Biochemist: How does a small protein cover a patch of leucines, valines and isoleucines while accommodating the polar groups around it? That is the problem a Streptomyces SMI1-KNR4 cell-wall protein poses for our 63-residue minibinder.

The target: MALAKFTGSFHGTHGFPPDQNAVMLATDDSHRATGGLVDLTPIPSDLTALYWVISEALLPGIDSGYFIHSPATAAEHFREYGSVPVDGEAIVFASDGGGHLFAISDSGHIWKSTTASWFDDFEVAASSLQEFLEHISQRITSRP

The starting binder: RRRRVLKLAFKIVVGKTENLFEPFSPEEDAFLDDLVDKVERDGPGSVTPEDIREFYRRVAAAR

Structure prediction before any mutation:
């Protein structure tokens, strides 16, 4: 994963080349940002648990790429676009290399946008955050 | 439920910085449980880069 073949400045800005996976451990700053997000909108407890461990993840080497957004980024997106109207309300917290968005609803389901747009349809991609994370973790450990 | 999410998040953490081409061994899995125990005990942000380095040392010794 850290030895992925991709090179260059694909996203170009944050010290994480596109050919390297990068996962940032939670810090006091990221935890404060989680509090800020919760002040804007309640989030499912599973997402809170995720943010207890990591502040963000950039995984360009897995499939088309997976990106878990920081709580600060999630808050910024919520301020600009609001929640996704599926299963009540769902909070966008991740994306992939094709630009698809992932949201988690109050029931715990994970929804994936069918296009690279906040305003198009979302469909169920996983029954839980656990299932979503299992998919990612299995790809990391079983990569060719 | 919460514990499982914490453990999976740590799997992602350790997978990013090591070429793990095989499923996690029992030893690796047990260490992930130790990391979860630490964060549940001591709160968010309590697992440090040194804790992650210890994981990698165990992985190297187990392989």
């Amino acid at each position: 994963m850290a030895l992925a073949k991709f090179t260059g400045s694909f996203h170009g800005t944050h010290g994480f080349p596109p050919d390297q996976n990068a996962v940032m451990l939670a810090t006091d700053d990221s935890h404060r940002a989680t509090g800020g997000l919760v002040d804007l909108t309640p989030i499912p407890s599973d997402l809170t648990a995720l943010y207890w461990v990591i502040s963000e993840a950039l995984l360009p080497g897995i499939d088309s790429g997976y990106f878990i957004h920081s709580p600060a980024t999630a808050a910024e997106h919520f301020r600009e676009y609001g929640s996704v109207p599926v299963d009540g309300e769902a909070i966008v917290f991740a994306s992939d290399g094709g630009g698809h968005l992932f949201a988690i609803s109050d029931s715990g389901h994970i929804w994936k946008s069918t296009t690279a747009s906040w305003f198009d349809d979302f469909e169920v991609a996983a029954s839980s955050l656990q299932e979503f994370l299992e998919h990612i973790s299995q790809r990391i450990t079983s990569r060719p | 439920r919460r514990r499982r999410v914490l453990k999976l998040a740590f799997k992602i953490v350790v997978g990013k910085t090591e070429n793990l081409f095989e499923p996690f061994s029992p030893e690796e899995d047990a260490f992930l449980d130790d990391l979860v125990d630490k964060v549940e005990r001591d709160g968010p942000g309590s697992v440090t880069p040194e804790d992650i380095r210890e994981f990698y040392r165990r992985v190297a010794a187990a392989r």

Structural biologist: The binder lays its first helix along that patch. All structures and binding effects we discuss are computed, not measured.

Biochemist: Binder V5 sits against target D46, A49, L50 and Q130, and binder K16 against target N21, A22 and V23. Does V5A+K16E, in that helix, leave binding unchanged?

Structural biologist: No, predicted binding drops sharply, and no reliable pose emerges. Lost nonpolar bulk or the reversed charge could be responsible; the pair doesn't separate them.

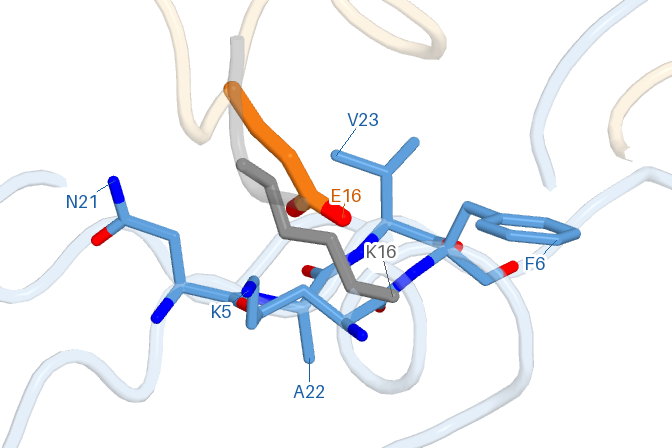
K16E near target N21, A22 and V23, with the old side chain gray, the new one orange and target residues blue. Throughout, dashed lines are the polar contacts of just the one model drawn; the text goes by what most predictions agree on, which may be fewer bonds.

Biochemist: F21, in the following loop, grazes target T141. Would you keep F21K or drop it?

Structural biologist: Keep it; predicted binding improves greatly, making this the working design. Lysine lies against target R143, and binder A9, I12 and V13 gain contact with target I54. A flexible, polar residue here may let the helix settle better.

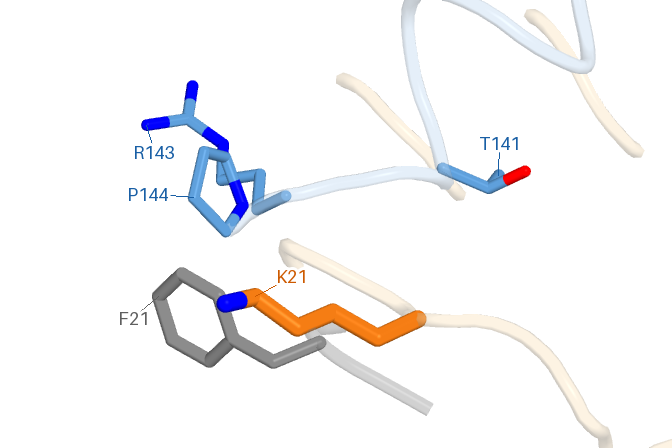
F21K near target T141, R143 and P144, with the old binder overlaid on the new pose.

Biochemist: V39, in the second helix, just brushes target W52. Does binding rise after V39Y?

Structural biologist: No, it is predicted to fall steeply. Tyrosine meets target W52 and hydrogen-bonds to the A49 backbone, but the binder shifts and loses first-helix contacts with target V53, I54 and E134. The ring probably gains its contacts at the main interface's expense.

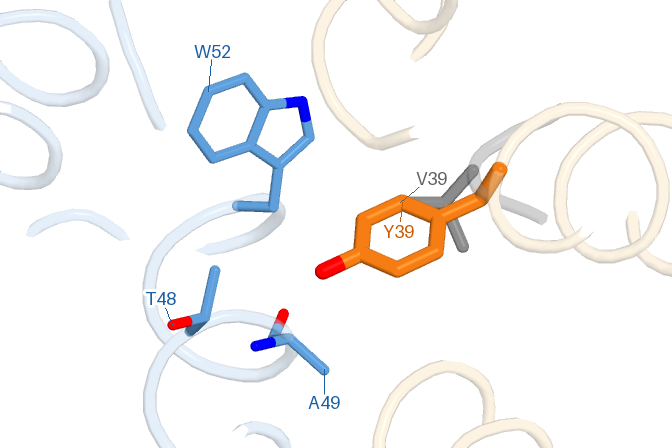
V39Y near target T48, A49 and W52, with the old binder overlaid on the new pose.

Biochemist: Loop residue L20 hardly reaches target T141. How do you rate L20E?

Structural biologist: Harmful, most likely. Glutamate finds no lasting partner, the pose moves, and all the new contacts with target I54 disappear. This loop may influence how the helix sits.

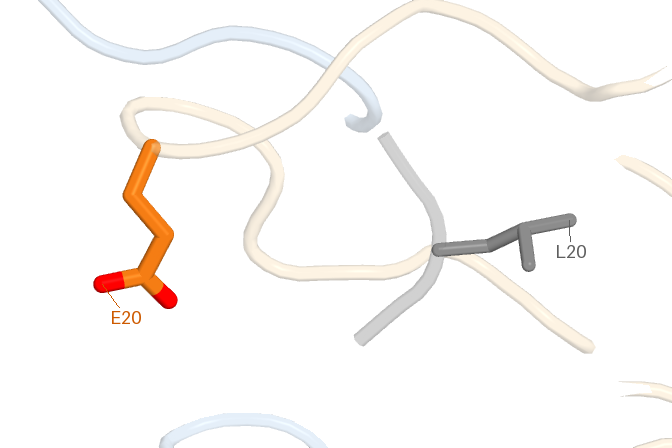
L20E, with the old binder overlaid on the new pose and no target residue close enough to draw.

Biochemist: Binder I12 nestles among target I54, L133, I136, S137 and I140, while binder K21 meets target R143. Is binding the same after I12M+K21M?

Structural biologist: No, computed binding is far weaker. M12 touches only target V23 and L133, and M21 moves to target T141. Losing either the branched side chain or the lysine could explain it.

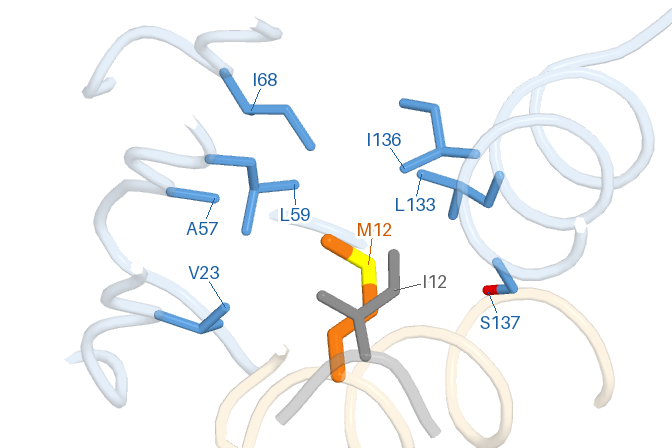
I12M among target V23, L133, I136 and S137.

Biochemist: P44, in a later loop, rests on target H31 and W52. Keep P44W or drop it?

Structural biologist: Drop it; predicted binding suffers badly. With no dependable pose, I can only suggest that tryptophan cannot replace proline's compact, rigid ring.

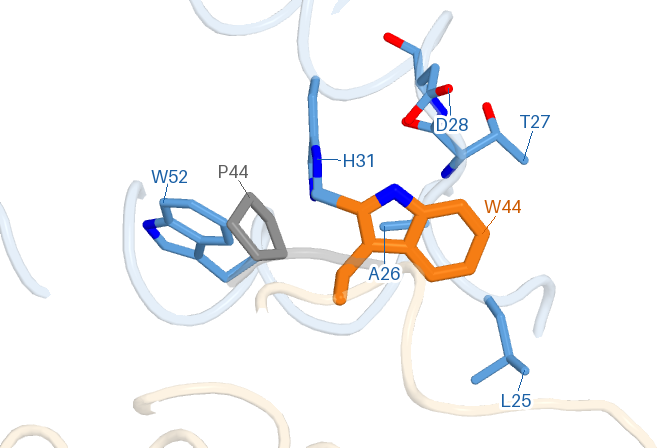
P44W near target D28, H31 and W52.

Biochemist: Binder K16 now touches target V23, and loop residue E22 contacts target T141, with hydrogen bonds that include one between backbones. Does K16V+E22K raise binding?

Structural biologist: Yes, predicted binding rises, and this becomes the working design. V16 reaches target N21, A22, V23 and I140, while K22 retains the backbone bond. Binder N19 and L20 gain hydrogen bonds to target R143, and binder K21 to the target's P144 backbone. Nonpolar packing and a better placed loop may both contribute.

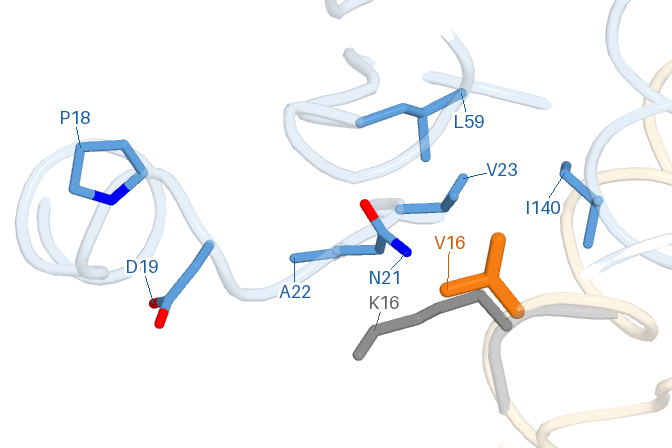
K16V near target N21, A22, V23 and I140.

Biochemist: Back to P44, still against target H31 and W52. Rate P44T.

Structural biologist: Very harmful, most likely. Threonine holds no steady contact. Since both a large and a small replacement fare badly, proline's backbone constraint probably matters.

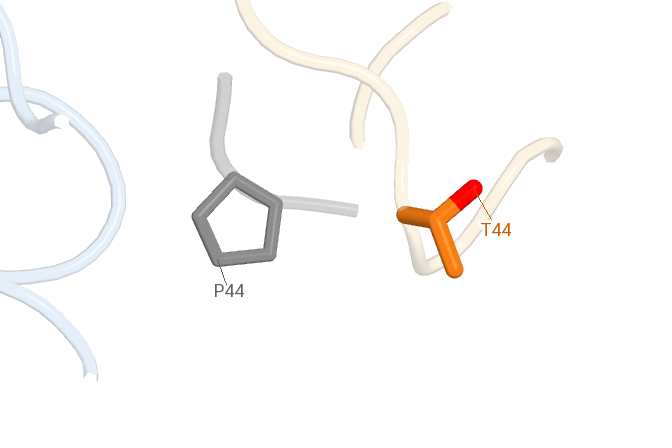
P44T, with the old binder overlaid on the new pose and no target residue within drawing range.

Biochemist: L8, in the first helix, lies against target Q130, L133 and E134. Does L8F leave binding unchanged?

Structural biologist: Yes, predicted binding is about the same. Phenylalanine keeps those neighbours, though binder R4 loses its salt bridge to target E134. There seems to be room for either hydrophobic side chain.

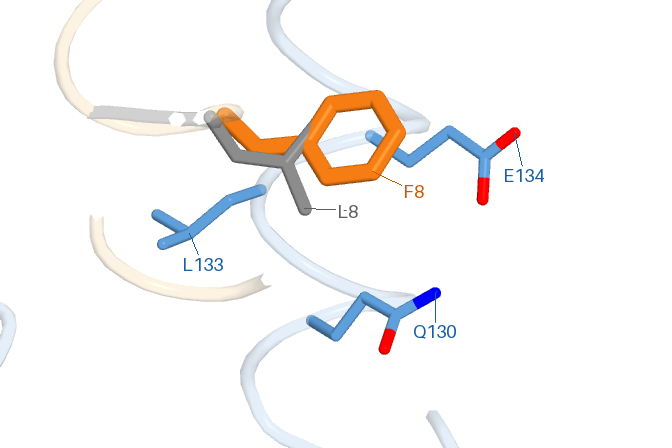
L8F beside target Q130, L133 and E134.

Biochemist: Binder K21 engages target R143 and P144, and binder K22 bonds to the target's T141 backbone. Would you keep K21S+K22M?

Structural biologist: Drop it; modelled binding weakens. Methionine preserves the backbone bond and adds packing, but serine only skims target T141, and binder L20 loses its bond to target R143. Serine may be too short, although neither mutation is tested alone.

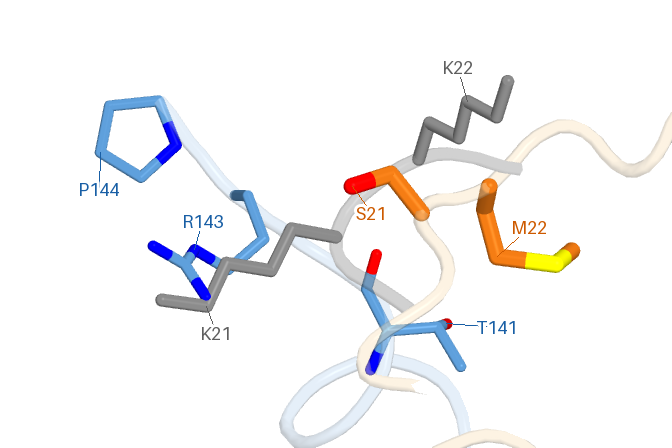
K21S+K22M near target T141, R143 and P144.

Biochemist: Binder I12 currently contacts target L133, I136, S137 and I140. Does binding go up with I12V?

Structural biologist: No, it stays roughly flat in the prediction. Valine gives up target L133 and I136 but picks up I54, so a smaller branched residue apparently suffices.

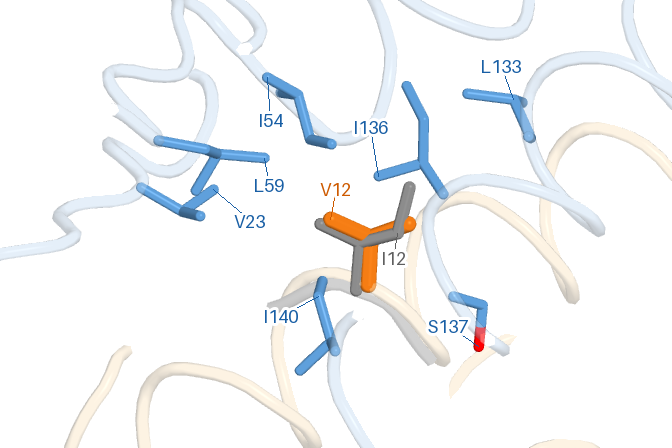
I12V among target I54, L133, I136, S137 and I140.

Biochemist: A9, in the same helix, faces target V53 and I54. What is your verdict on A9L?

Structural biologist: Probably harmful. Leucine adds target L50 and L133, but binder V5 loses target D46 and A49, and binder R4 loses its salt bridge. The extra bulk may lever the start of the helix away.

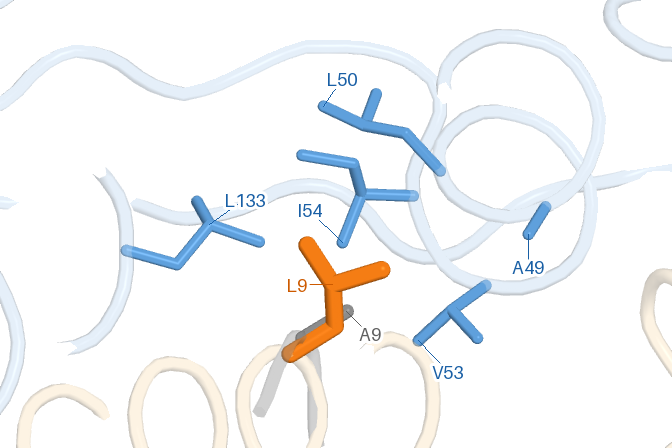
A9L against target L50, V53, I54 and L133.

Biochemist: R1, at the binder's tip, forms a salt bridge with target D46 and a backbone hydrogen bond to target Q130. Is binding unaffected by R1S?

Structural biologist: No, predicted binding goes up, and R1S joins the working design. Serine keeps the backbone bond and loses the salt bridge, so the contacts don't explain the gain.

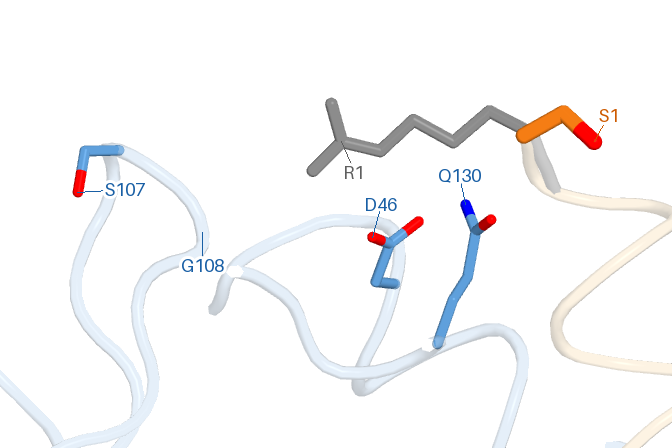
R1S near target D46 and Q130.

Biochemist: Binder K21 lies along target R143 and hydrogen-bonds to the P144 backbone. Keep or drop K21E?

Structural biologist: Drop it; binding is expected to suffer. Despite its opposite charge to arginine, glutamate only grazes target R143 and T141. It cannot donate lysine's hydrogen bond, which may loosen the loop, and helix contacts with target I54 and S137 are lost too.

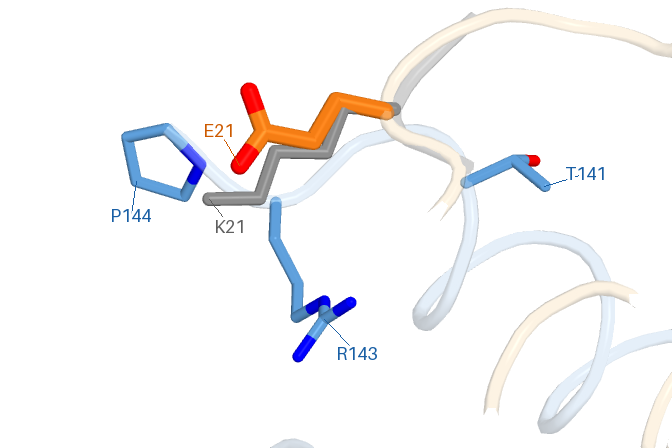
K21E near target T141, R143 and P144.

Biochemist: Binder V16 touches target N21, A22, V23 and I140. Does V16N strengthen binding?

Structural biologist: No, computed binding falls. Asparagine hydrogen-bonds to target N21 but leaves A22 and I140, and the helix loses target I54. The new bonds probably don't repay the cost of stripping water from an amide and losing nonpolar packing.

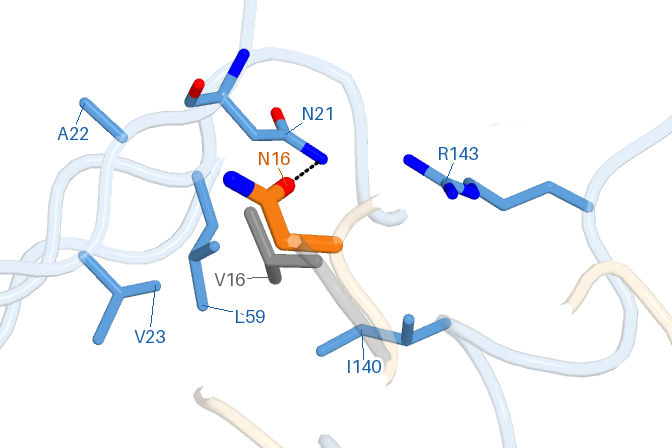
V16N near target N21, A22, V23 and I140.

Biochemist: In the binder's loop, N19 and the L20 backbone both hydrogen-bond to target R143. How would you rate N19Y+L20R?

Structural biologist: Likely harmful. R20 keeps the backbone bond and touches target T141, but Y19 scarcely reaches target R143. The lost asparagine bond may be the cause, though the added positive charge could also matter.

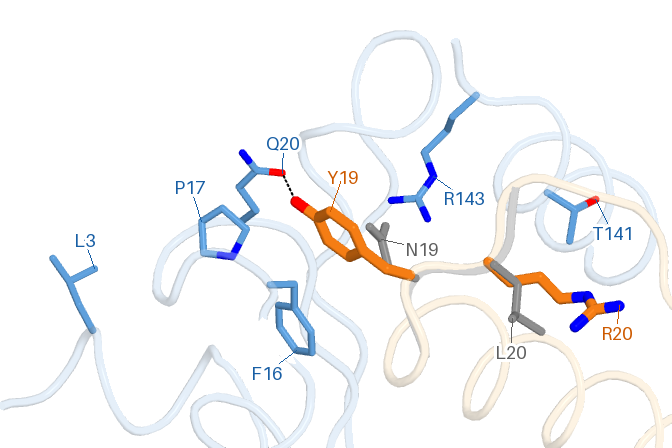
N19Y+L20R near target T141 and R143.

Biochemist: R4, in the first helix, touches target Q130 and forms a salt bridge with E134. Does R4L leave binding where it is?

Structural biologist: Yes, predicted binding hardly moves. Leucine retains target Q130, so the salt bridge appears dispensable, perhaps because water competes for those charges.

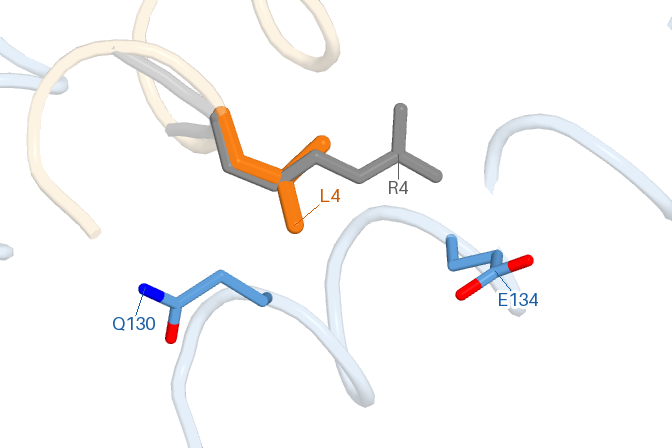
R4L beside target Q130 and E134.

Biochemist: Which design comes out best overall?

Structural biologist: The one carrying R1S+K16V+F21K+E22K. Its predicted binding is far better than the start's, and its interface is modelled with confidence.

Its sequence: SRRRVLKLAFKIVVGVTENLKKPFSPEEDAFLDDLVDKVERDGPGSVTPEDIREFYRRVAAAR

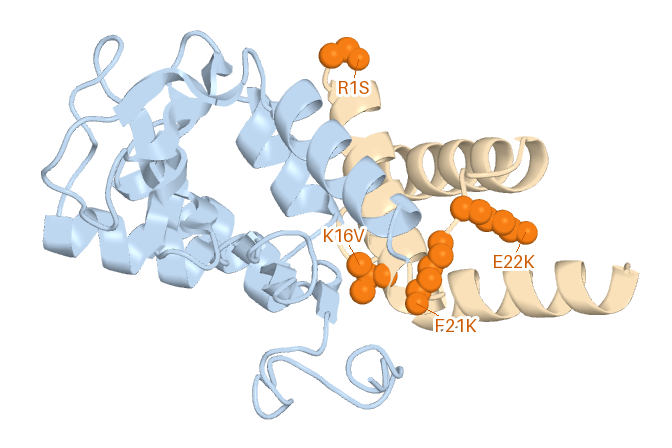
The final complex, with the target pale blue, the binder pale orange and side chains that differ from the start as orange spheres.

Biochemist: So what does this target want from a binder?

Structural biologist: The predictions favor a helix with a compact nonpolar face: binder V5, L6, L8, A9, F10, I12, V13 and V16, covering the target around V23, L50, V53, I54, L133 and I140. Position 9 does better small, and 16 prefers valine to asparagine. Position 12 accepts isoleucine or valine, 8 accepts leucine or phenylalanine, and neither 1 nor 4 needs a salt bridge.

Beyond the helix, they favor a loop that hydrogen-bonds to target T141, R143 and P144, with lysine at binder position 21 and possibly asparagine at 19, plus proline at 44 against target H31 and W52. They disfavor glutamate at 20 or 21, and added bulk at 9 or 39 that gains local contacts while costing others along the main helix.